The target is SecB, a protein-export chaperone from Pseudomonadota. The site is a face of its β-sheet, with an adjoining loop, where small side chains such as threonine and alanine lie among charged ones.

Target sequence: MSEQQELQPAFSIEKIYVKDISLEVPNAPQVFLEQAQPEIDMQLASAGQQLDDGFFEVTLTVTVTAKLPEKTMFLCEVAQAGIFQIRNIPGEDLDPILGVACPNILFPYARETVSSVVNRAGFPPVLLAPINFEALYMQQRAQQAEAGNA

Starting design, a helical minibinder of 92 residues: SSPEEELYEALRELLEEILEILLELLEDVERDDAPEAVYEKSLAMMYIANARKLLEKVEEGTVDEAEVRFLERRVGKAVGRYVYYKARAAAQ

Predicted complex (target, then binder):
Amino acid sequence: MSEQQELQPAFSIEKIYVKDISLEVPNAPQVFLEQAQPEIDMQLASAGQQLDDGFFEVTLTVTVTAKLPEKTMFLCEVAQAGIFQIRNIPGEDLDPILGVACPNILFPYARETVSSVVNRAGFPPVLLAPINFEALYMQQRAQQAEAGNA
Amino acid sequence: SSPEEELYEALRELLEEILEILLELLEDVERDDAPEAVYEKSLAMMYIANARKLLEKVEEGTVDEAEVRFLERRVGKAVGRYVYYKARAAAQ
Repeated sequence: MSEQQELQPAFSIEKIYVKDISLEVPNAPQVFLEQAQPEIDMQLASAGQQLDDGFFEVTLTVTVTAKLPEKTMFLCEVAQAGIFQIRNIPGEDLDPILGVACPNILFPYARETVSSVVNRAGFPPVLLAPINFEALYMQQRAQQAEAGNA
Repeated sequence: SSPEEELYEALRELLEEILEILLELLEDVERDDAPEAVYEKSLAMMYIANARKLLEKVEEGTVDEAEVRFLERRVGKAVGRYVYYKARAAAQ
């Protein structure tokens, strides 16, 4: 028998965990007297790093700011991480796995963590808008290729 | 000057200090080939963008001190963590 089993692509989620959570409610208790709906701002950062042969940590950091017209309702930041085993995948295919697939897997967990933390702060849960990580990844690659040709 | 103008000047100075720290951190992590630097680089880039947005709000008279303080605390945490990782790497 050939070595086909050793050549097949492998992808598995080994662990999902939170590296860090920050929550502030700077205008408590007065903010709870407000009846207006806040405007939600979300910012993202993503990082993938190799831990060992075939093992990678991907971290998706989500920062959420909820603002009323005259004051901040809450500020929340969650660093959502996972350990992924990725084997027998060509290097050119590894980058989109780390930059698109892994963040896509982590985002629902990050969304739930933000919602839970905000609820513990005394506010209704917040539903973060979906993110198209593939589009962001392709956009970044196109911009890098264009800058390299300039 | 009014108390509001003094507050905004203090926040502008704080944000400029935060940005200087972040740009130095980014330079350090970009020269660092260790895998552990990748996370800190991603945060530094995001926090730089946040600091610049807050500086624009200072100029517009719309800055919220709570946002600046939250950023300050997050930056301090990232710097402290990176110093720890750098010390571990040097001890190899």

The binder meets the sheet mainly through its second and third helices. All structures here, and all judgments of whether an edit strengthens, weakens or maintains binding, are computed rather than measured.

Is the binder mutant N50I predicted to bind less well than the starting design? No, better binding is predicted. In helix 2, N50 hydrogen-bonds to target Q43, whereas isoleucine packs against both Q43 and T63 of the target. Reaching across to the threonine probably outweighs the lost hydrogen bond. N50I is carried forward.

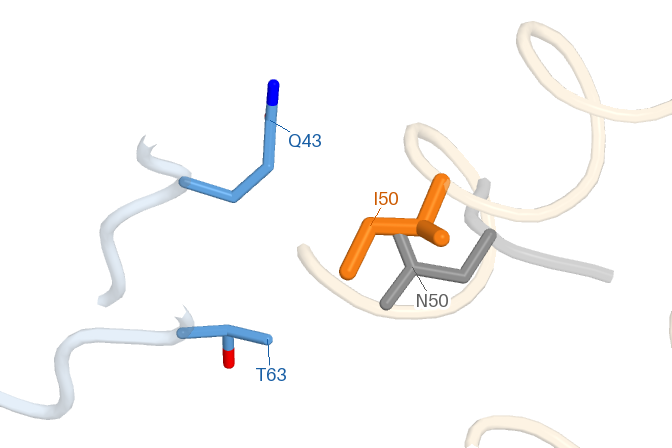
N50I beside target Q43 and T63, with the old side chain in gray, the new one in orange and target residues in blue. These views use one predicted model apiece and draw its polar contacts as dashes; a bond that most other predictions lack is treated as absent in the text.

Is binding preserved in the M46P mutant? No, it is predicted to fall sharply. M46, in helix 2, lies across target Q43, L44 and A45, and with proline there the binder has no reliable placement on the target. Proline lacks both methionine's reach and the backbone NH that a helix uses, so packing and helix shape may both suffer.

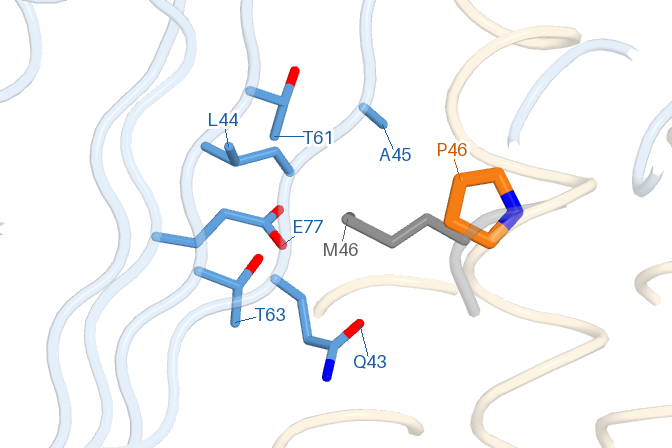
M46P with target Q43, L44, A45 and nearby residues.

Does binding survive M46V intact? No, it weakens greatly in the prediction, again without a dependable bound arrangement. Valine is hydrophobic, but it is short, branched near the backbone and less comfortable in a helix. It probably cannot cover target Q43 through A45 as methionine does.

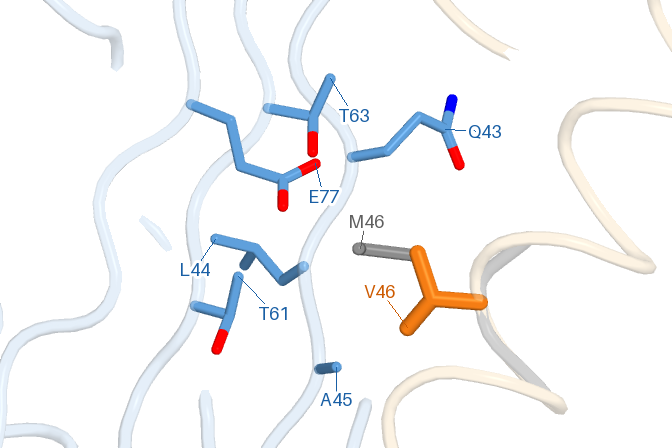
M46V laid onto the earlier design's pose, near target Q43, L44 and A45.

Would R31K+Y47R+E67V be expected to bind less well than the best design so far? Yes, much weaker binding is expected. Binder R31, in helix 1, has no lasting target contact, but Y47 in helix 2 packs against and hydrogen-bonds to target E77, while E67 in helix 3 touches target T65 and forms a salt bridge with target K67. The mutant cannot be placed with confidence. Losing either set of contacts could be responsible, and the combined edits leave this open.

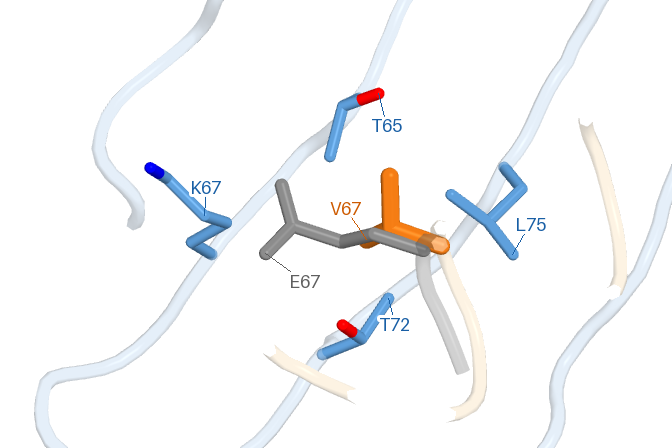
E67V with target T65, K67, T72 and L75.

Is binding preserved in D33P+V38A+Y85H? Preserved and improved, according to the prediction. Binder positions 33, in a loop, and 85, in helix 3, make no persistent target contact before or after. In helix 2, V38 rests against target Q49, while the smaller alanine only grazes target A47 and G48. Binder E36 also regains a backbone hydrogen bond to target Q49 that the starting design had. Alanine may leave room for that bond, but no single edit can be credited. All three are carried forward alongside N50I.

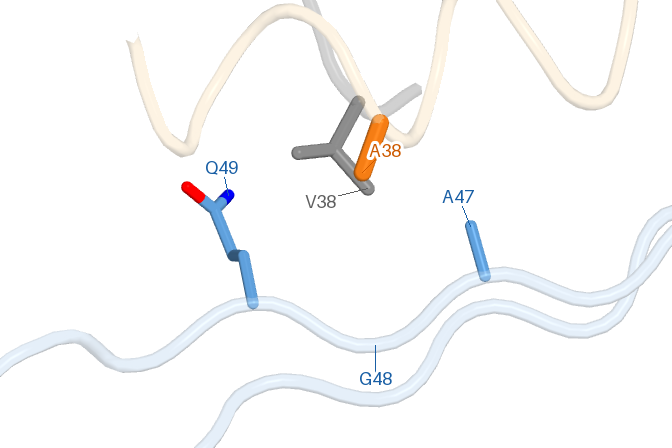
V38A beside target A47, G48 and Q49.

Does binding survive S42Q+M46H+E67W intact? No, a large loss is predicted. In helix 2, S42 only brushes target A45 through A47; glutamine packs there and hydrogen-bonds to target T61 and the backbone of A45 and T59. Binder H46 keeps methionine's partners, touches target T61 and hydrogen-bonds to target T63. Binder W67 lies against target T65 and L75 but gives up the salt bridge to K67. Meanwhile binder L43, T62 and D64 lose contacts, suggesting that the new side chains fit at their neighbours' expense.

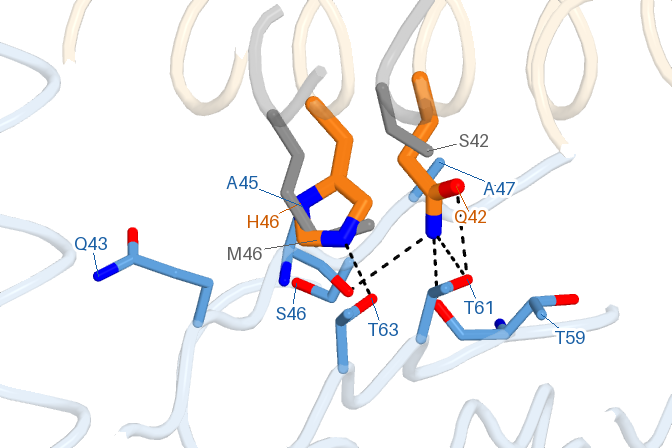
M46H and S42Q among target Q43, A45, S46, A47, T59, T61 and T63.

Is P35Y+L43S+D64Q predicted to bind less well than the best design so far? Yes, far weaker binding is predicted. Early in helix 2, tyrosine replaces a glancing proline contact with packing and hydrogen bonds around target Q49 and E57. In the binder's loop, Q64 keeps aspartate's bonds to target T72 and adds others to the backbone of target L68 and P69. However, binder S43 loses leucine's packing against target T61, and binder E36 and E67 lose contacts too. New hydrogen bonds evidently do not guarantee a better prediction.

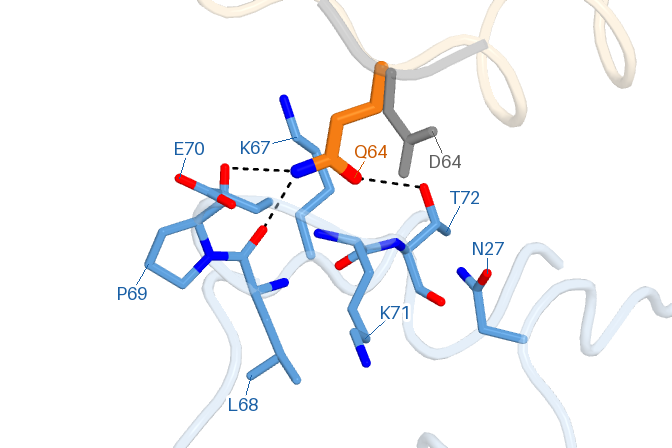
D64Q beside the target stretch from K67 to T72.

Is binding preserved in Y39L+K53I+R74G? No, computed binding is greatly reduced. In helix 2, L39 keeps tyrosine's contact with target T59 but trades target A79 for A47, and position 53 skims target Q43 either way. In helix 3, glycine removes the salt bridges from R74 to target D20 and E77 and may loosen the helix. That seems the likeliest cause, although this mutant does not isolate it.

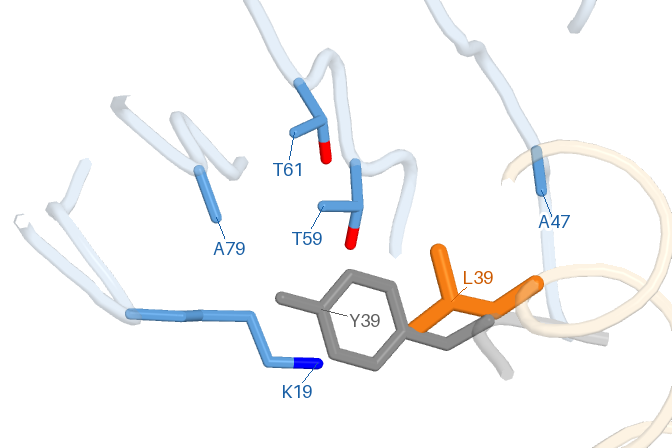
Y39L with target K19, A47, T59, T61 and A79.

Does binding survive I50Q intact? Yes, it is predicted to stay about the same. Glutamine hydrogen-bonds to target Q43 and T63, the residues that isoleucine packs against, while some contacts shift elsewhere. Reaching both, which the original asparagine does not do, may matter more than whether the side chain is polar. The binder keeps I50.

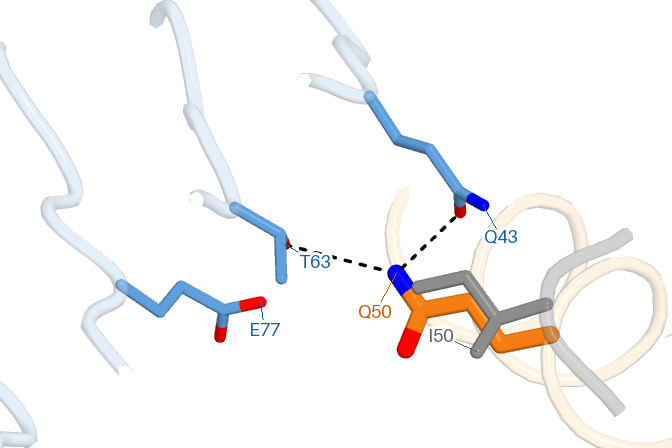
I50Q with target Q43, T63 and E77.

Would L43N be expected to bind less well than the best design so far? Yes, weaker binding is expected. This helix 2 leucine packs against target T61, and asparagine offers a hydrogen bond to it instead. Threonine has a methyl group as well as a hydroxyl, and nonpolar contact may be worth more here than a bond that requires both partners to shed water.

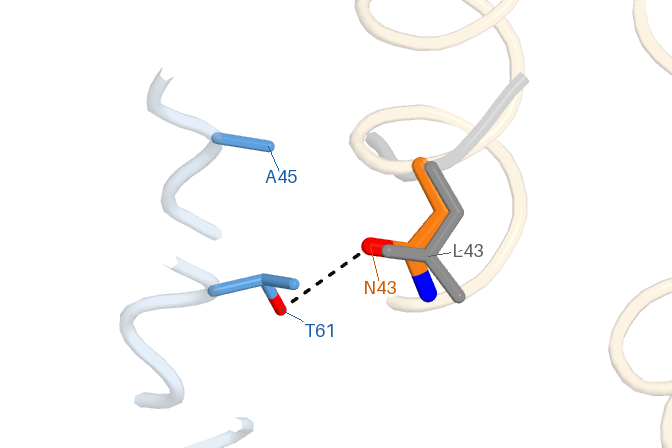
L43N beside target A45 and T61.

Is binding preserved in the S42Y mutant? No, it drops steeply in the model. Serine sits lightly against target A45 through A47, whereas tyrosine packs against target A47 and extends to target Q140 and Q144. The backbone bond from binder E36 to target Q49 disappears, so the large ring may shift this end of helix 2.

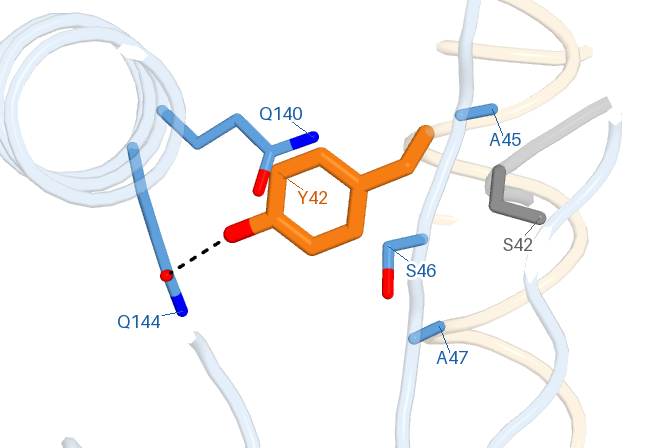
S42Y with target A45, S46, A47, Q140 and Q144.

Does binding survive R74H intact? No, it is predicted to weaken greatly. Histidine hydrogen-bonds to target S22 and still touches target E77, but arginine's salt bridges to target D20 and E77 are gone. A shorter, mostly neutral side chain is probably a poor match for this acidic patch.

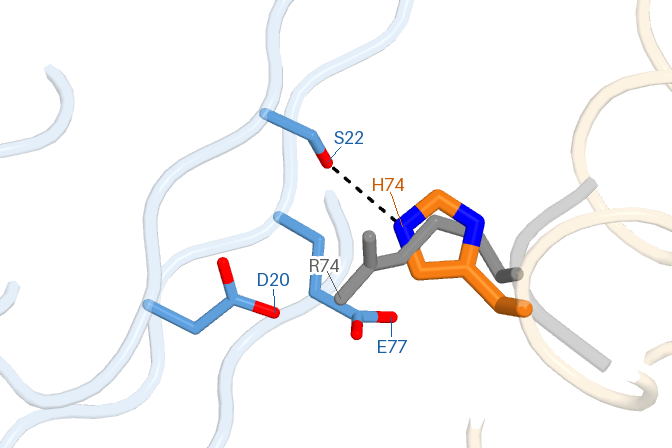
R74H beside target D20, S22 and E77.

Is A66D predicted to bind less well than the best design so far? Yes, much weaker binding is predicted. A66, early in helix 3, rests on target P26. Aspartate keeps that contact, touches target T72 and hydrogen-bonds to target N27, while binder T62 loses its backbone bond to target K67. These contacts hardly explain so large a drop; partly burying a charge may be the cost.

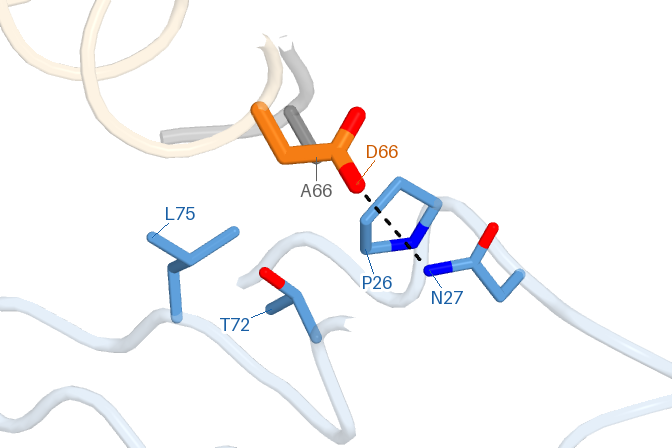
A66D with target P26, N27, T72 and L75.

Is binding preserved in the I50Y mutant? No, predicted binding is reduced. Tyrosine keeps the contact with target Q43 but misses T63, and binder F70 and R74 no longer pack against target E77. The ring may be too bulky for a space that accepts isoleucine or glutamine.

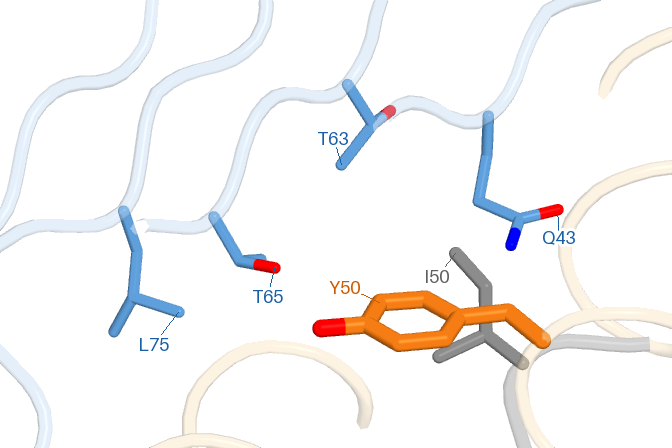
I50Y with target Q43, T63, T65 and L75.

Does binding survive E36T+D64I+F70H intact? No, the modelled loss is large. In helix 2, T36 retains the backbone bond to target Q49. In the loop, I64 touches target K67 but gives up aspartate's hydrogen bonds to target T72. In helix 3, F70 spreads over target S22, E24, L75, C76 and E77, whereas histidine hydrogen-bonds to S22 and no longer meets C76 or E77. The edits at 64 and 70 are both plausible causes.

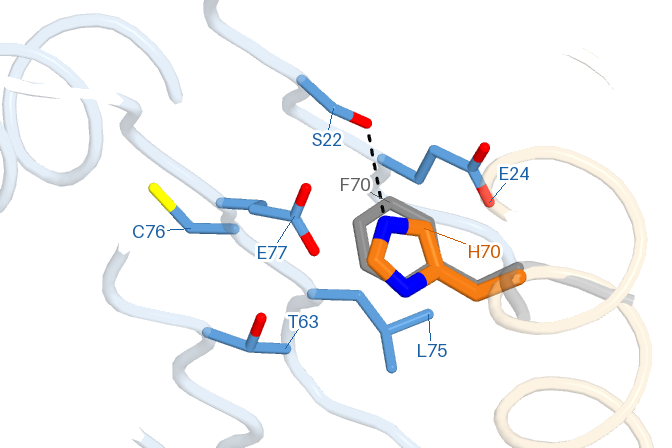
F70H among target S22, E24, L75, C76 and E77.

Would F70P be expected to bind less well than the best design so far? Yes, far weaker binding is expected. Of the broad target patch under phenylalanine, proline reaches only E24 and L75, and binder I50, T62 and E67 also lose contacts. Reduced coverage and distortion of helix 3 probably both contribute.

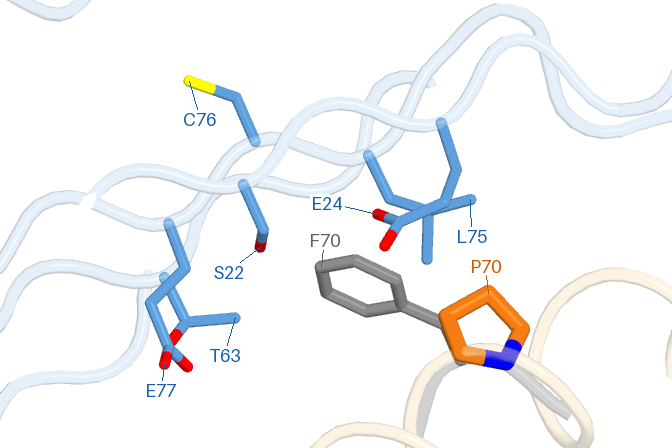
F70P among target S22, E24, L75, C76 and E77.

Is binding preserved in the R74K mutant? Yes, it is essentially preserved in the prediction. Lysine keeps the salt bridges to target D20 and E77 and adds a hydrogen bond to target S22. Set beside the histidine and glycine mutants, this suggests that a long, positively charged side chain is what matters. With no clear gain, the binder keeps R74.

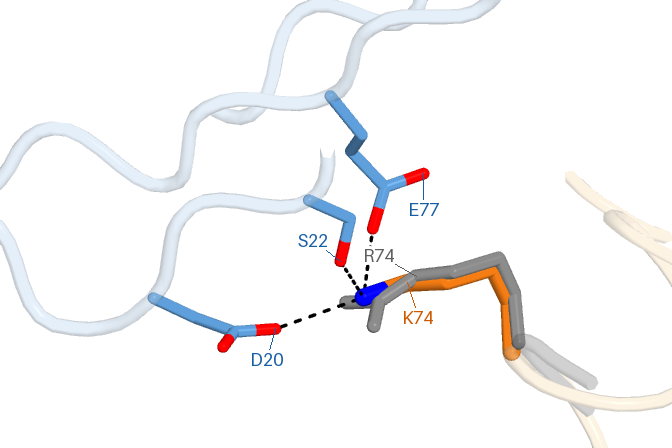
R74K beside target D20, S22 and E77.

Does binding survive Y47L intact? No, it is predicted to weaken severely. Tyrosine both packs against and hydrogen-bonds to target E77, and the leucine mutant yields no trustworthy bound structure. Leucine has neither the ring nor the hydroxyl, and either may be needed. The same loss could have contributed to the result for the mutant containing Y47R.

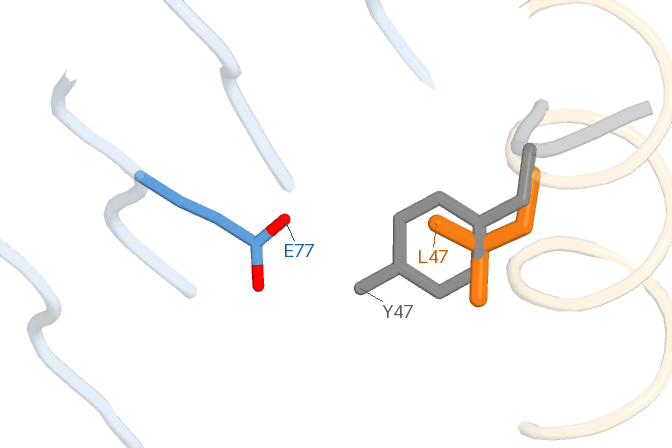
Y47L beside target E77.

The best design overall carries D33P+V38A+N50I+Y85H. It is predicted to bind far better than the starting design, and its interface is modelled with confidence.

Final sequence: SSPEEELYEALRELLEEILEILLELLEDVERDPAPEAAYEKSLAMMYIAIARKLLEKVEEGTVDEAEVRFLERRVGKAVGRYVYHKARAAAQ

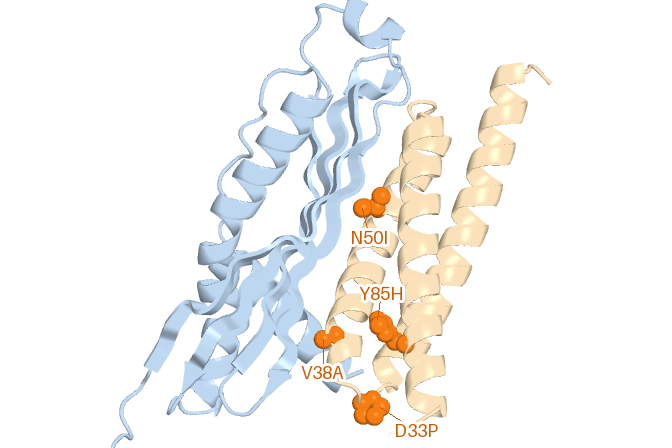
The final complex, with the target in pale blue, the binder in pale orange and side chains that differ from the start as orange spheres.

Against this face of SecB, the predictions favor a helix 2 that packs closely on the sheet: leucine at 43 over target T61, methionine at 46 along target Q43 through A45, and tyrosine at 47 against target E77. Binder position 50 does best with a medium-sized side chain, isoleucine or glutamine, that reaches both target Q43 and T63. Small residues appear to suit binder positions 42 and 38, though the evidence for 38 comes only from combined edits.

In helix 3, they favor alanine at 66 against target P26, a broad phenylalanine ring at 70, and arginine or lysine at 74 to pair with target D20 and E77. Binder Y39, D64 and E67 seem worth keeping, although none is tested alone. The predictions argue against proline at 46 or 70, tyrosine at 42 or 50, aspartate at 66, loss of the positive charge at 74, and trading the nonpolar packing at 43 for a hydrogen bond.